Recognition of a DUF5072 protein by a nanobody

An isoleucine on a loop of the target, a DUF5072 domain-containing protein from Bacillota, lay among five side chains of the starting nanobody. Aspartates preceded it in the loop, and neighboring strands offered phenylalanines and glutamates. All structures and effects on binding described here were computed, not measured. Residues are numbered sequentially along each chain, without an antibody numbering scheme.

Target: MIKKLSFIEVLEGIINLIELKTGKRCYDDIPINANLPFYFAEIIGQEPDPSKTMWKEKYYVNIHAFSEGGSSIHIYNTIQELEEAMTESITIKENYELIRQHPTGLQRILTEEDNIKHAVLGYEFLIMYGYKTKL

Starting binder: QVQLVESGGGLVQAGDSLRLSCAASGRTSRVTAMGWFRQAPGKERERVASITWRRGRTDYADSVKGRFTISRDNAKRTLYLQMNTLKPEDTAVYYCAATVFGIKYYWGQGTQVTVSS

The predicted pose of the binder on its target:
């Protein structure tokens, strides 16, 4: 019996990479108090993408960046740090293989209340979770 | 634009229990966490308990662990604080709080809890 990597395990891999490489907090469930700047990762979709020999699942993820808004440089730096961190591959659970990780683009930069800047960046992960048996 | 209204405060004796309620209204769809804070006279406001909206992860101040329980009812948009084994040290104005992204806060008016010995 072969199981896809769970959403929680995908998010853990993302969170660990971002925190390690940026030194900023990354959440999948934002606490009552979060210090700017920080990131928030959420799964926004998934779809099967098997090959002839492999079971694979594609995960679509939005990573949100939040910064103080006193200058646009703050959100630009927060975005750049994220983009640089994401040039390295996430680490995932043994027996799964990350086939592809790449950005799908910066979607928007918004100004939230109290002049806080909010960017949304898309990422795609293709993860193999088993080999197909002879059918 | 989130409005919070607390209720359930009062005067009780040490060892008693009390349940606070916080009704949330307005644009609550963007709220990411809620919690209870308290402020005793001459002291700074302190976090008592919090709960995240997505996974319901709870966190408690050390002084209330094992005695207080935070919970929510999403259908009623209501946050609760069950306070058991109350002590005189728990005397304070208790405030309900909600946040958007952990960075923007909305506060209720507060409800007084008084615990006599």
């Amino acid at each position: 019996m072969i199981k896809k990597l769970s959403f929680i395990e995908v998010l853990e891999g993302i969170i660990n990479l971002i925190e390690l490489k940026t030194g900023k907090r990354c959440y999948d469930d934002i606490p009552i108090n979060a210090n700017l700047p920080f990131y928030f990762a959420e799964i926004i979709g998934q779809e099967p993408d098997p090959s002839k020999t492999m079971w694979k699942e594609k995960y679509y993820v939005n990573i949100h960046a939040f910064s103080e808004g006193g200058s646009s440089i703050h959100i630009y730096n927060t975005i750049q740090e994220l983009e640089e961190a994401m040039t390295e591959s996430i680490t995932i659970k043994e027996n799964y293989e990350l086939i592809r990780q790449h950005p799908t683009g910066l979607q928007r930069i918004l100004t939230e209340e109290d002049n806080i800047k909010h960017a949304v960046l898309g990422y795609e992960f293709l993860i193999m979770y088993g080999y197909k048996t002879k059918l | 634009q989130v409005q919070l209204v607390e209720s359930g405060g009062g005067l009780v004796q040490a060892g008693d229990s009390l349940r606070l309620s916080c009704a949330a209204s307005g644009r609550t769809s963007r709220v990411t966490a809620m919690g209870w804070f308290r402020q005793a006279p001459g002291k700074e406001r302190e976090r008592v308990a919090s709960i995240t909206w997505r996974r319901g992860r709870t966190d408690y101040a050390d002084s209330v662990k094992g005695r207080f329980t935070i919970s929510r009812d999403n259908a009623k948009r209501t946050l609760y604080l069950q306070m058991n084994t109350l002590k005189p040290e728990d005397t304070a104005v208790y405030y309900c709080a909600a946040t958007v992204f952990g960075i923007k806060y909305y506060w209720g008016q507060g409800t007084q809890v008084t615990v006599s010995s």

The first design made the binder edits Thr32Ile/Phe101Tyr. Thr32 in CDR1 had rested on target Ile30, and Phe101 in CDR3 on target Ile30, Phe66 and His118. With these edits, the predicted hold on the target loosened greatly. No reliable pose emerged, but a hydroxyl added to a largely nonpolar contact was a plausible liability.

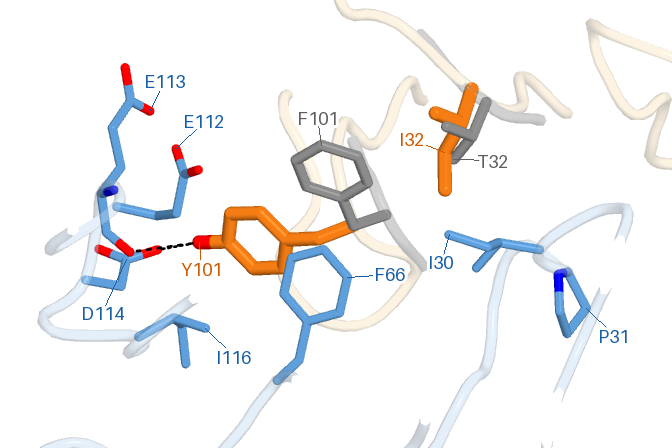
Thr32Ile/Phe101Tyr near target Ile30 and Phe66, with old side chains gray, new ones orange and target residues blue. Each close-up shows one of several predicted models, with close polar atoms joined by dashes; the discussion ignores those that don't recur across predictions.

Thr99Pro/Tyr106Lys altered CDR3, where Thr99 touched target Ile32 and Tyr106 had no steady partner. The pair appeared strongly to disfavor predicted binding. The binder could not be placed with confidence, perhaps because proline distorted the base of the loop.

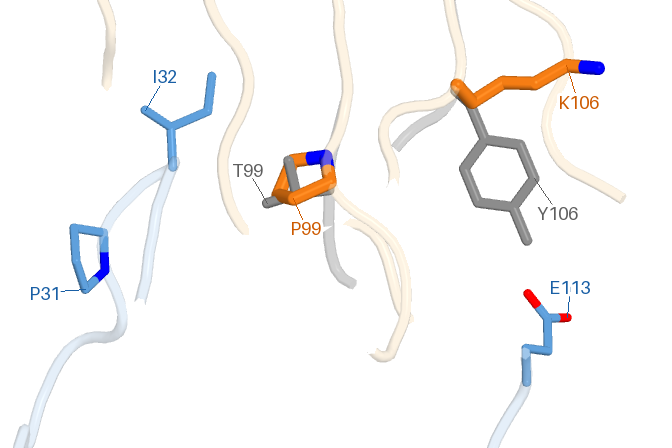
Thr99Pro/Tyr106Lys, overlaid on the earlier pose, with target Ile32 and Glu113.

Thr32Leu/Thr52Lys replaced the threonine against target Ile30 and a CDR2 threonine that hydrogen-bonded to target Asp29. The variant showed a large loss in computed affinity and had no dependable pose. Lysine complements aspartate in charge, but may have been too long for so close a contact.

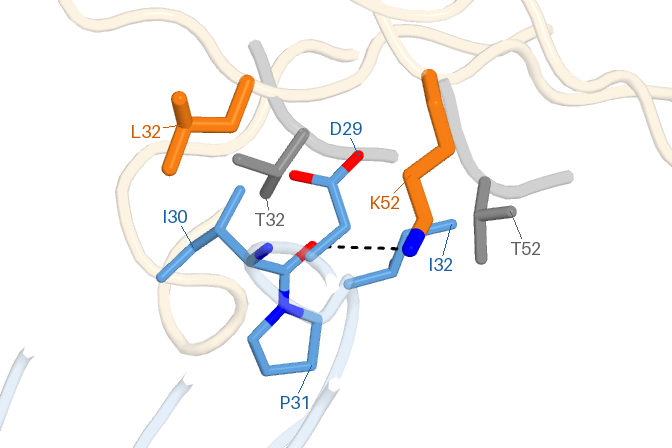
Thr32Leu/Thr52Lys beside target Asp29 and Ile30.

Arg55Met/Tyr105His came next. Arg55 in CDR2 had formed a salt bridge with target Asp28, lain against Ile8 and Asp29, and made a backbone hydrogen bond to Asp29. Tyr105 in CDR3 had touched target Ile32 and hydrogen-bonded to its backbone and to Asn33. With both edits applied, contact was predicted to strengthen, and this became the running best. Met55 lay along both aspartates and kept the backbone bond, while His105 kept both hydrogen bonds. The salt bridge was evidently dispensable, though the contacts did not explain the gain.

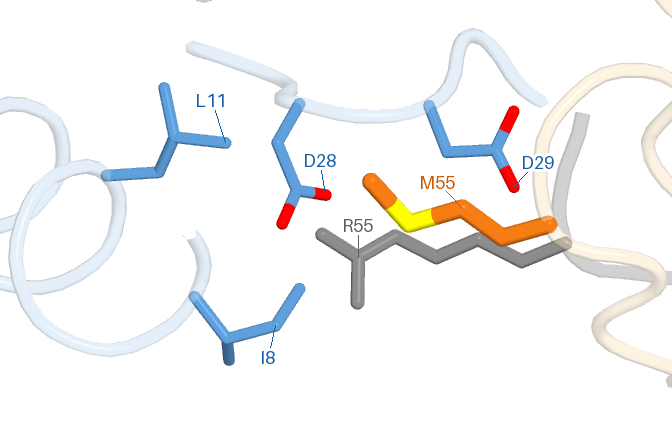
Arg55Met among target Ile8, Asp28 and Asp29.

Ile103Ala/Tyr106Phe trimmed two CDR3 residues. In the running best, Ile103 sat against target Leu36, Phe38 and Ile116, and Tyr106 now hydrogen-bonded to target Glu113. The variant was expected to bind much less tightly. Ala103 no longer reached Phe38, and Phe106 lacked the hydroxyl for Glu113; either loss could have mattered.

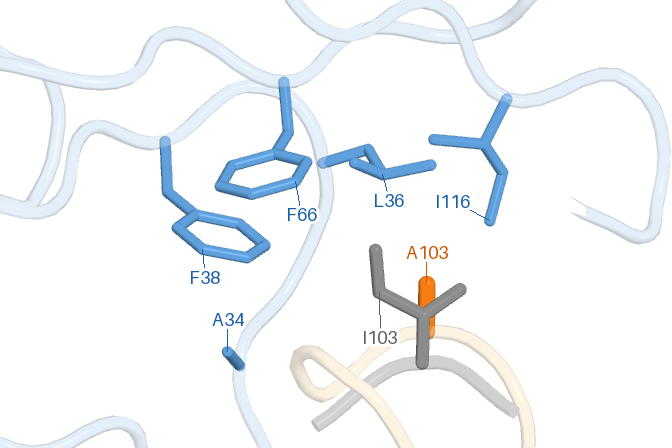
Ile103Ala facing target Leu36, Phe38 and Ile116.

Met55Gly/His105Tyr removed the side chain lying along target Asp28 and Asp29 and restored tyrosine beside target Ile32 and Asn33. The modelled hold loosened sharply, leaving no trustworthy pose. Since the starting binder had accommodated Tyr105, suspicion fell on glycine, which offers no side-chain packing and makes a loop more flexible.

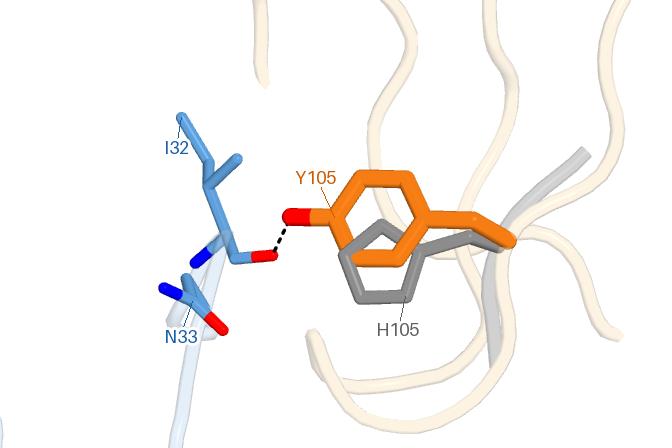
His105Tyr beside target Ile32 and Asn33.

Arg30Asn/Gly35Ala changed CDR1, where Arg30 paired with target Glu112 and Gly35 grazed target Ile32. Together the edits appeared to disfavor binding in the prediction. Ala35 settled against Ile32, but Asn30 found no steady partner, suggesting that the extra packing did not repay the lost salt bridge.

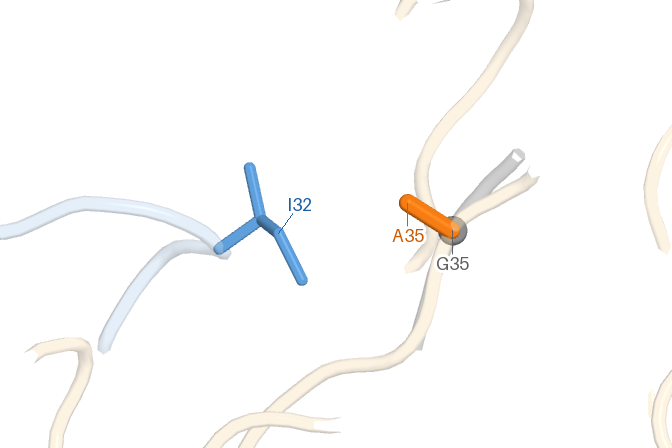
Gly35Ala next to target Ile32.

Thr99Met/Gly102Phe enlarged the residue against target Ile32 and a CDR3 glycine whose backbone bonded to that of target Ala34. The computed result was a large loss in affinity. No pose was convincing, and crowding at either position was a reasonable guess.

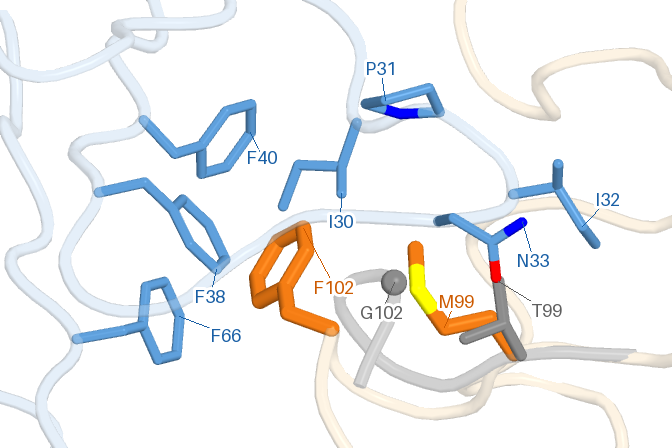
Thr99Met/Gly102Phe, overlaid on the earlier pose, with target Ile32 and Phe38.

Thr52Trp/Trp53Leu concerned target Asp29, which Thr52 hydrogen-bonded and Trp53 only brushed. Contact was predicted to weaken greatly, and the binder's placement became uncertain. An indole probably could not stand in for the small hydroxyl side chain, although Leu53 may have contributed.

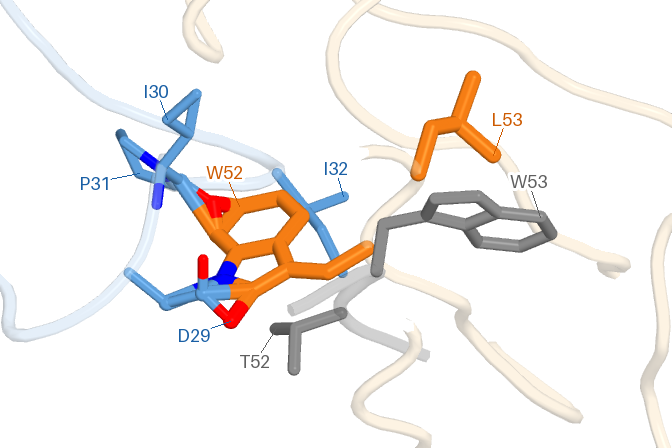
Thr52Trp/Trp53Leu near target Asp29 and Pro31.

Thr99His/Lys104Val replaced the threonine on target Ile32 and a CDR3 lysine then paired with target Asp114. The variant was expected to bind far less tightly than the running best, and gave no reliable pose. Valine could not form the salt bridge, and histidine may have crowded Ile32.

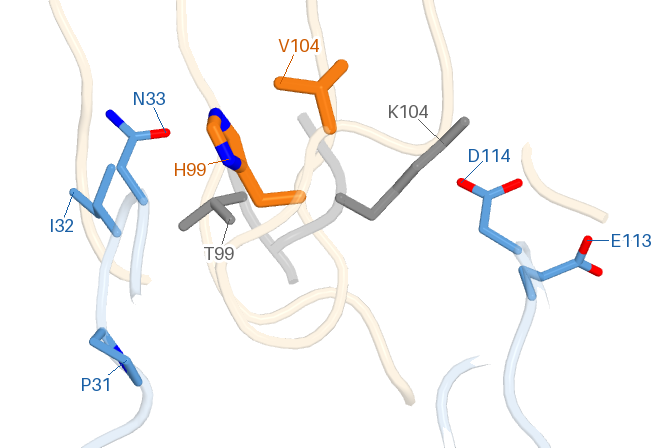
Thr99His/Lys104Val with target Ile32 and Asp114.

Arg54Ser/Met55Gly shortened the CDR2 arginine paired with target Glu42 and the methionine along target Asp28 and Asp29. The predicted hold loosened greatly, with no settled pose. Gly55 was again a suspect, but so was the missing positive charge.

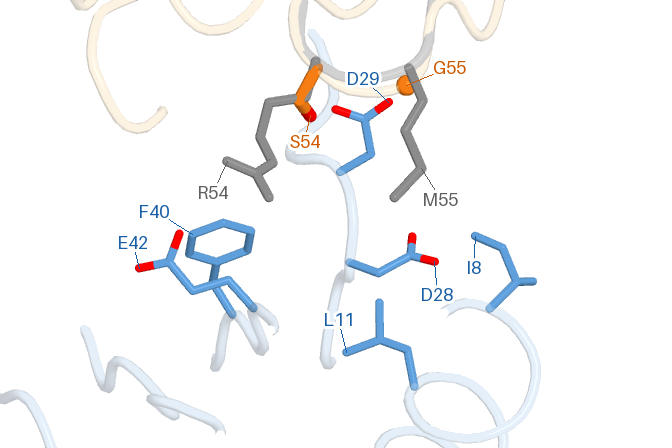
Arg54Ser/Met55Gly, overlaid on the earlier pose, with target Asp28, Asp29 and Glu42.

Gly56Arg/Arg57Tyr moved a charge along CDR2. Gly56 had skimmed target Asp29, and Arg57 had formed a salt bridge with target Asp28. The pair appeared to disfavor modelled binding. Tyr57 hydrogen-bonded to Asp28 and touched both aspartates, while Arg56 hardly engaged Asp29. The charge seemed more useful at position 57.

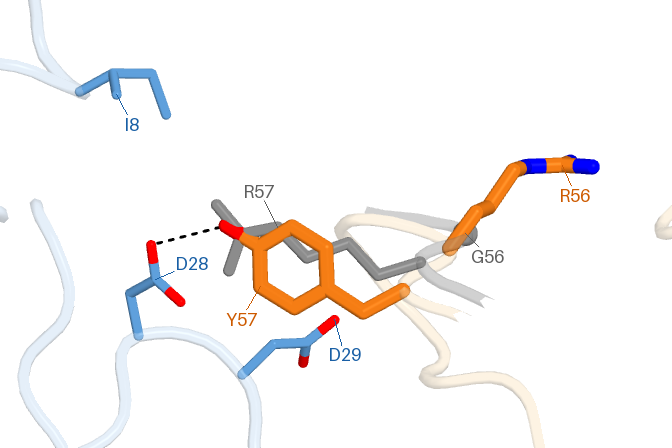
Gly56Arg/Arg57Tyr beside target Asp28 and Asp29.

Met55Asn/Thr99Ser put shorter polar residues at the contacts with the target's two loop aspartates and with its Ile32. Computed affinity fell steeply, and no pose could be trusted. Either edit might have removed useful packing.

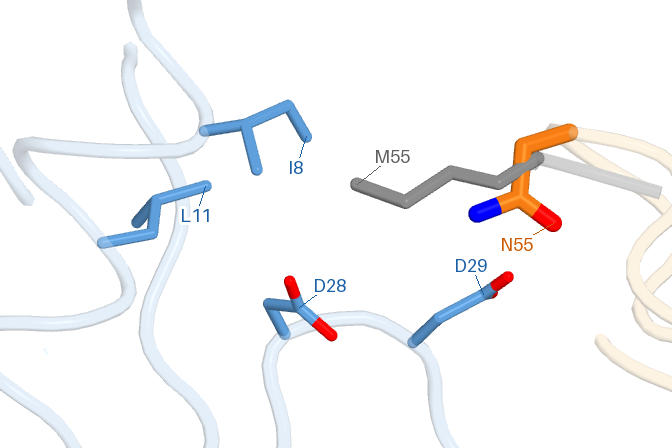
Met55Asn, overlaid on the earlier pose, with target Ile8, Asp28 and Asp29.

Gly102Ile/Tyr106Arg replaced the glycine bonded to the backbone of target Ala34 and the tyrosine bonded to target Glu113. Contact was expected to weaken markedly. Arg106 made a salt bridge with Glu113, and Ile102 touched Ala34 and target Phe38, but the backbone bond disappeared. Binder Ile103 also lost Phe38, His105 lost target Asn33, and framework Phe37 lost target Ile32. The branched side chain had probably displaced CDR3.

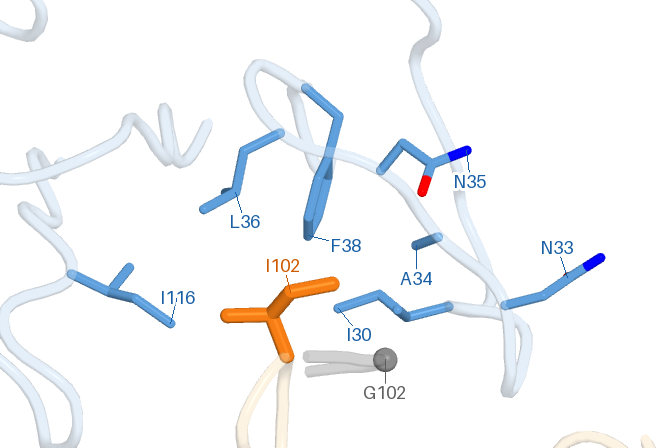
Gly102Ile among target Asn33, Ala34 and Phe38.

Phe101Ile/Ile103Leu recast two hydrophobic residues, one on target Ile30, Phe66 and His118, the other on target Leu36, Phe38 and Ile116. The variant was predicted to bind less tightly than the running best. Ile101 touched only target Phe40, and Leu103 shifted toward Ile30 and Phe66. Bonds to target Ala34, Glu112 and Asp114 vanished, suggesting that the new shapes had reseated the binder.

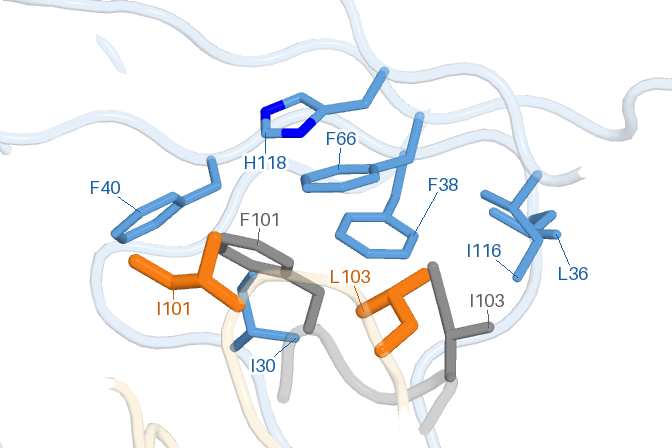
Phe101Ile/Ile103Leu near target Phe38, Phe40 and Phe66, with the old binder overlaid on the new pose.

Arg54Lys/Thr99Ser made conservative changes to the partners of target Glu42 and Ile32. The predicted hold tightened, and this became the running best. Lys54 gave up the salt bridge and only grazed the target, whereas Ser99 stayed against Ile32 and gained a hydrogen bond to its backbone. That bond was a plausible source of the gain, though neither edit was tested alone. Serine's acceptance here also pointed to Asn55 as the earlier liability.

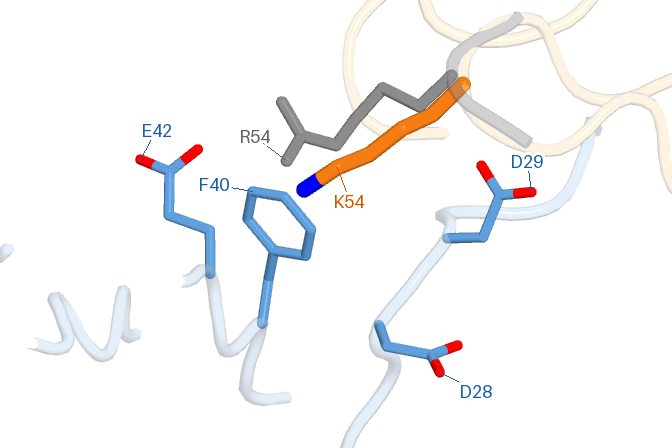
Arg54Lys near target Phe40 and Glu42.

Met55Gly/His105Tyr was then applied to this new background, in which Met55 touched target Ile8 as well as both aspartates, and His105 still bonded to target Ile32 and Asn33. The pair appeared strongly to disfavor predicted binding. Again no credible pose emerged, consistent with a need for a long side chain at position 55.

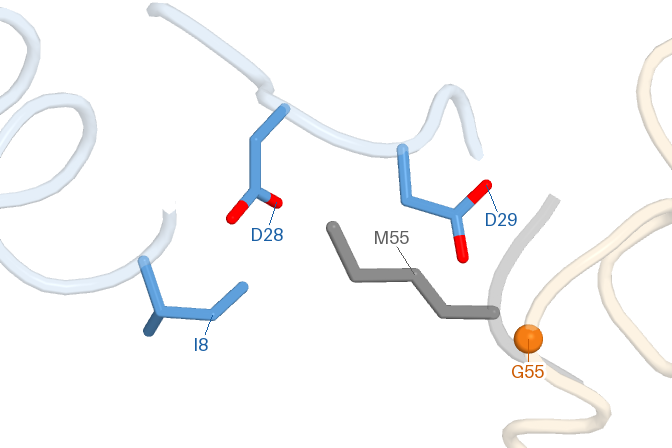
Met55Gly, overlaid on the earlier pose, with target Ile8, Asp28 and Asp29.

Ser50Met/Thr52Leu exchanged two small CDR2 residues, which met target Ile32 and Asp29 respectively, for larger nonpolar ones. The variant showed a large loss in computed affinity and no dependable pose. Leucine could not supply the hydrogen bond to Asp29, and methionine may have taken up room needed by Ile32.

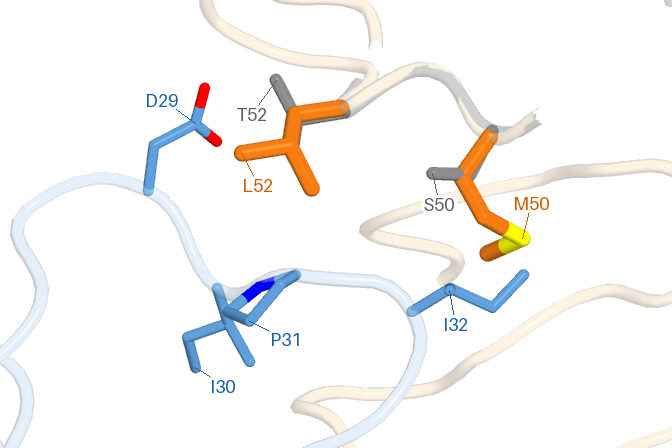
Ser50Met/Thr52Leu, overlaid on the earlier pose, with target Asp29 and Ile32.

The best design overall carried Arg54Lys/Arg55Met/Thr99Ser/Tyr105His. It had a confidently modelled interface and was predicted to bind far better than the starting nanobody.

Final binder: QVQLVESGGGLVQAGDSLRLSCAASGRTSRVTAMGWFRQAPGKERERVASITWKMGRTDYADSVKGRFTISRDNAKRTLYLQMNTLKPEDTAVYYCAASVFGIKHYWGQGTQVTVSS

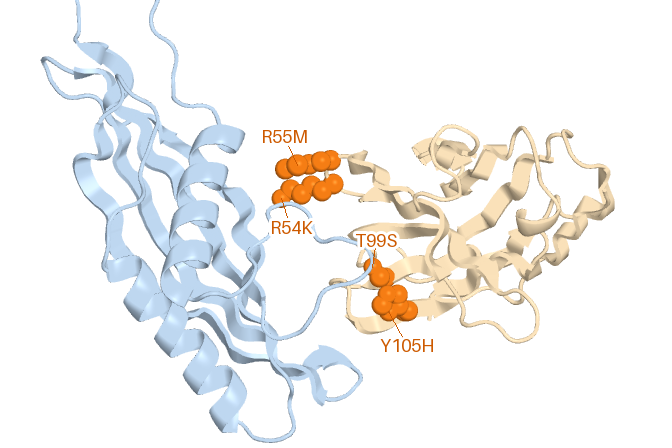
The final complex, with the target pale blue, the binder pale orange and the changed side chains as orange spheres.

Because every design changed two residues, the preferences of single positions remained inferences. The predictions favored a close-fitting cradle for target Ile32, formed by binder Ala33, Phe37, Ser50 and Ser99, with Ser99 and His105 hydrogen-bonding to its backbone. Binder Phe101 and Ile103 supplied an aromatic ring and a branched nonpolar group for the target patch of Ile30, Leu36, Phe38, Phe66 and Ile116, while Gly102 let the backbone approach target Ala34. At the acidic margins, the predictions favored the small hydroxyl side chain of Thr52 for target Asp29, a long side chain such as Met55 alongside it, Arg57 for target Asp28, Arg30 for target Glu112 and a hydrogen-bond donor at position 106 for target Glu113. They argued against bulk at binder positions 52, 99 and 102, against shortening 55 or 103, and against judging an edit by its salt bridges alone.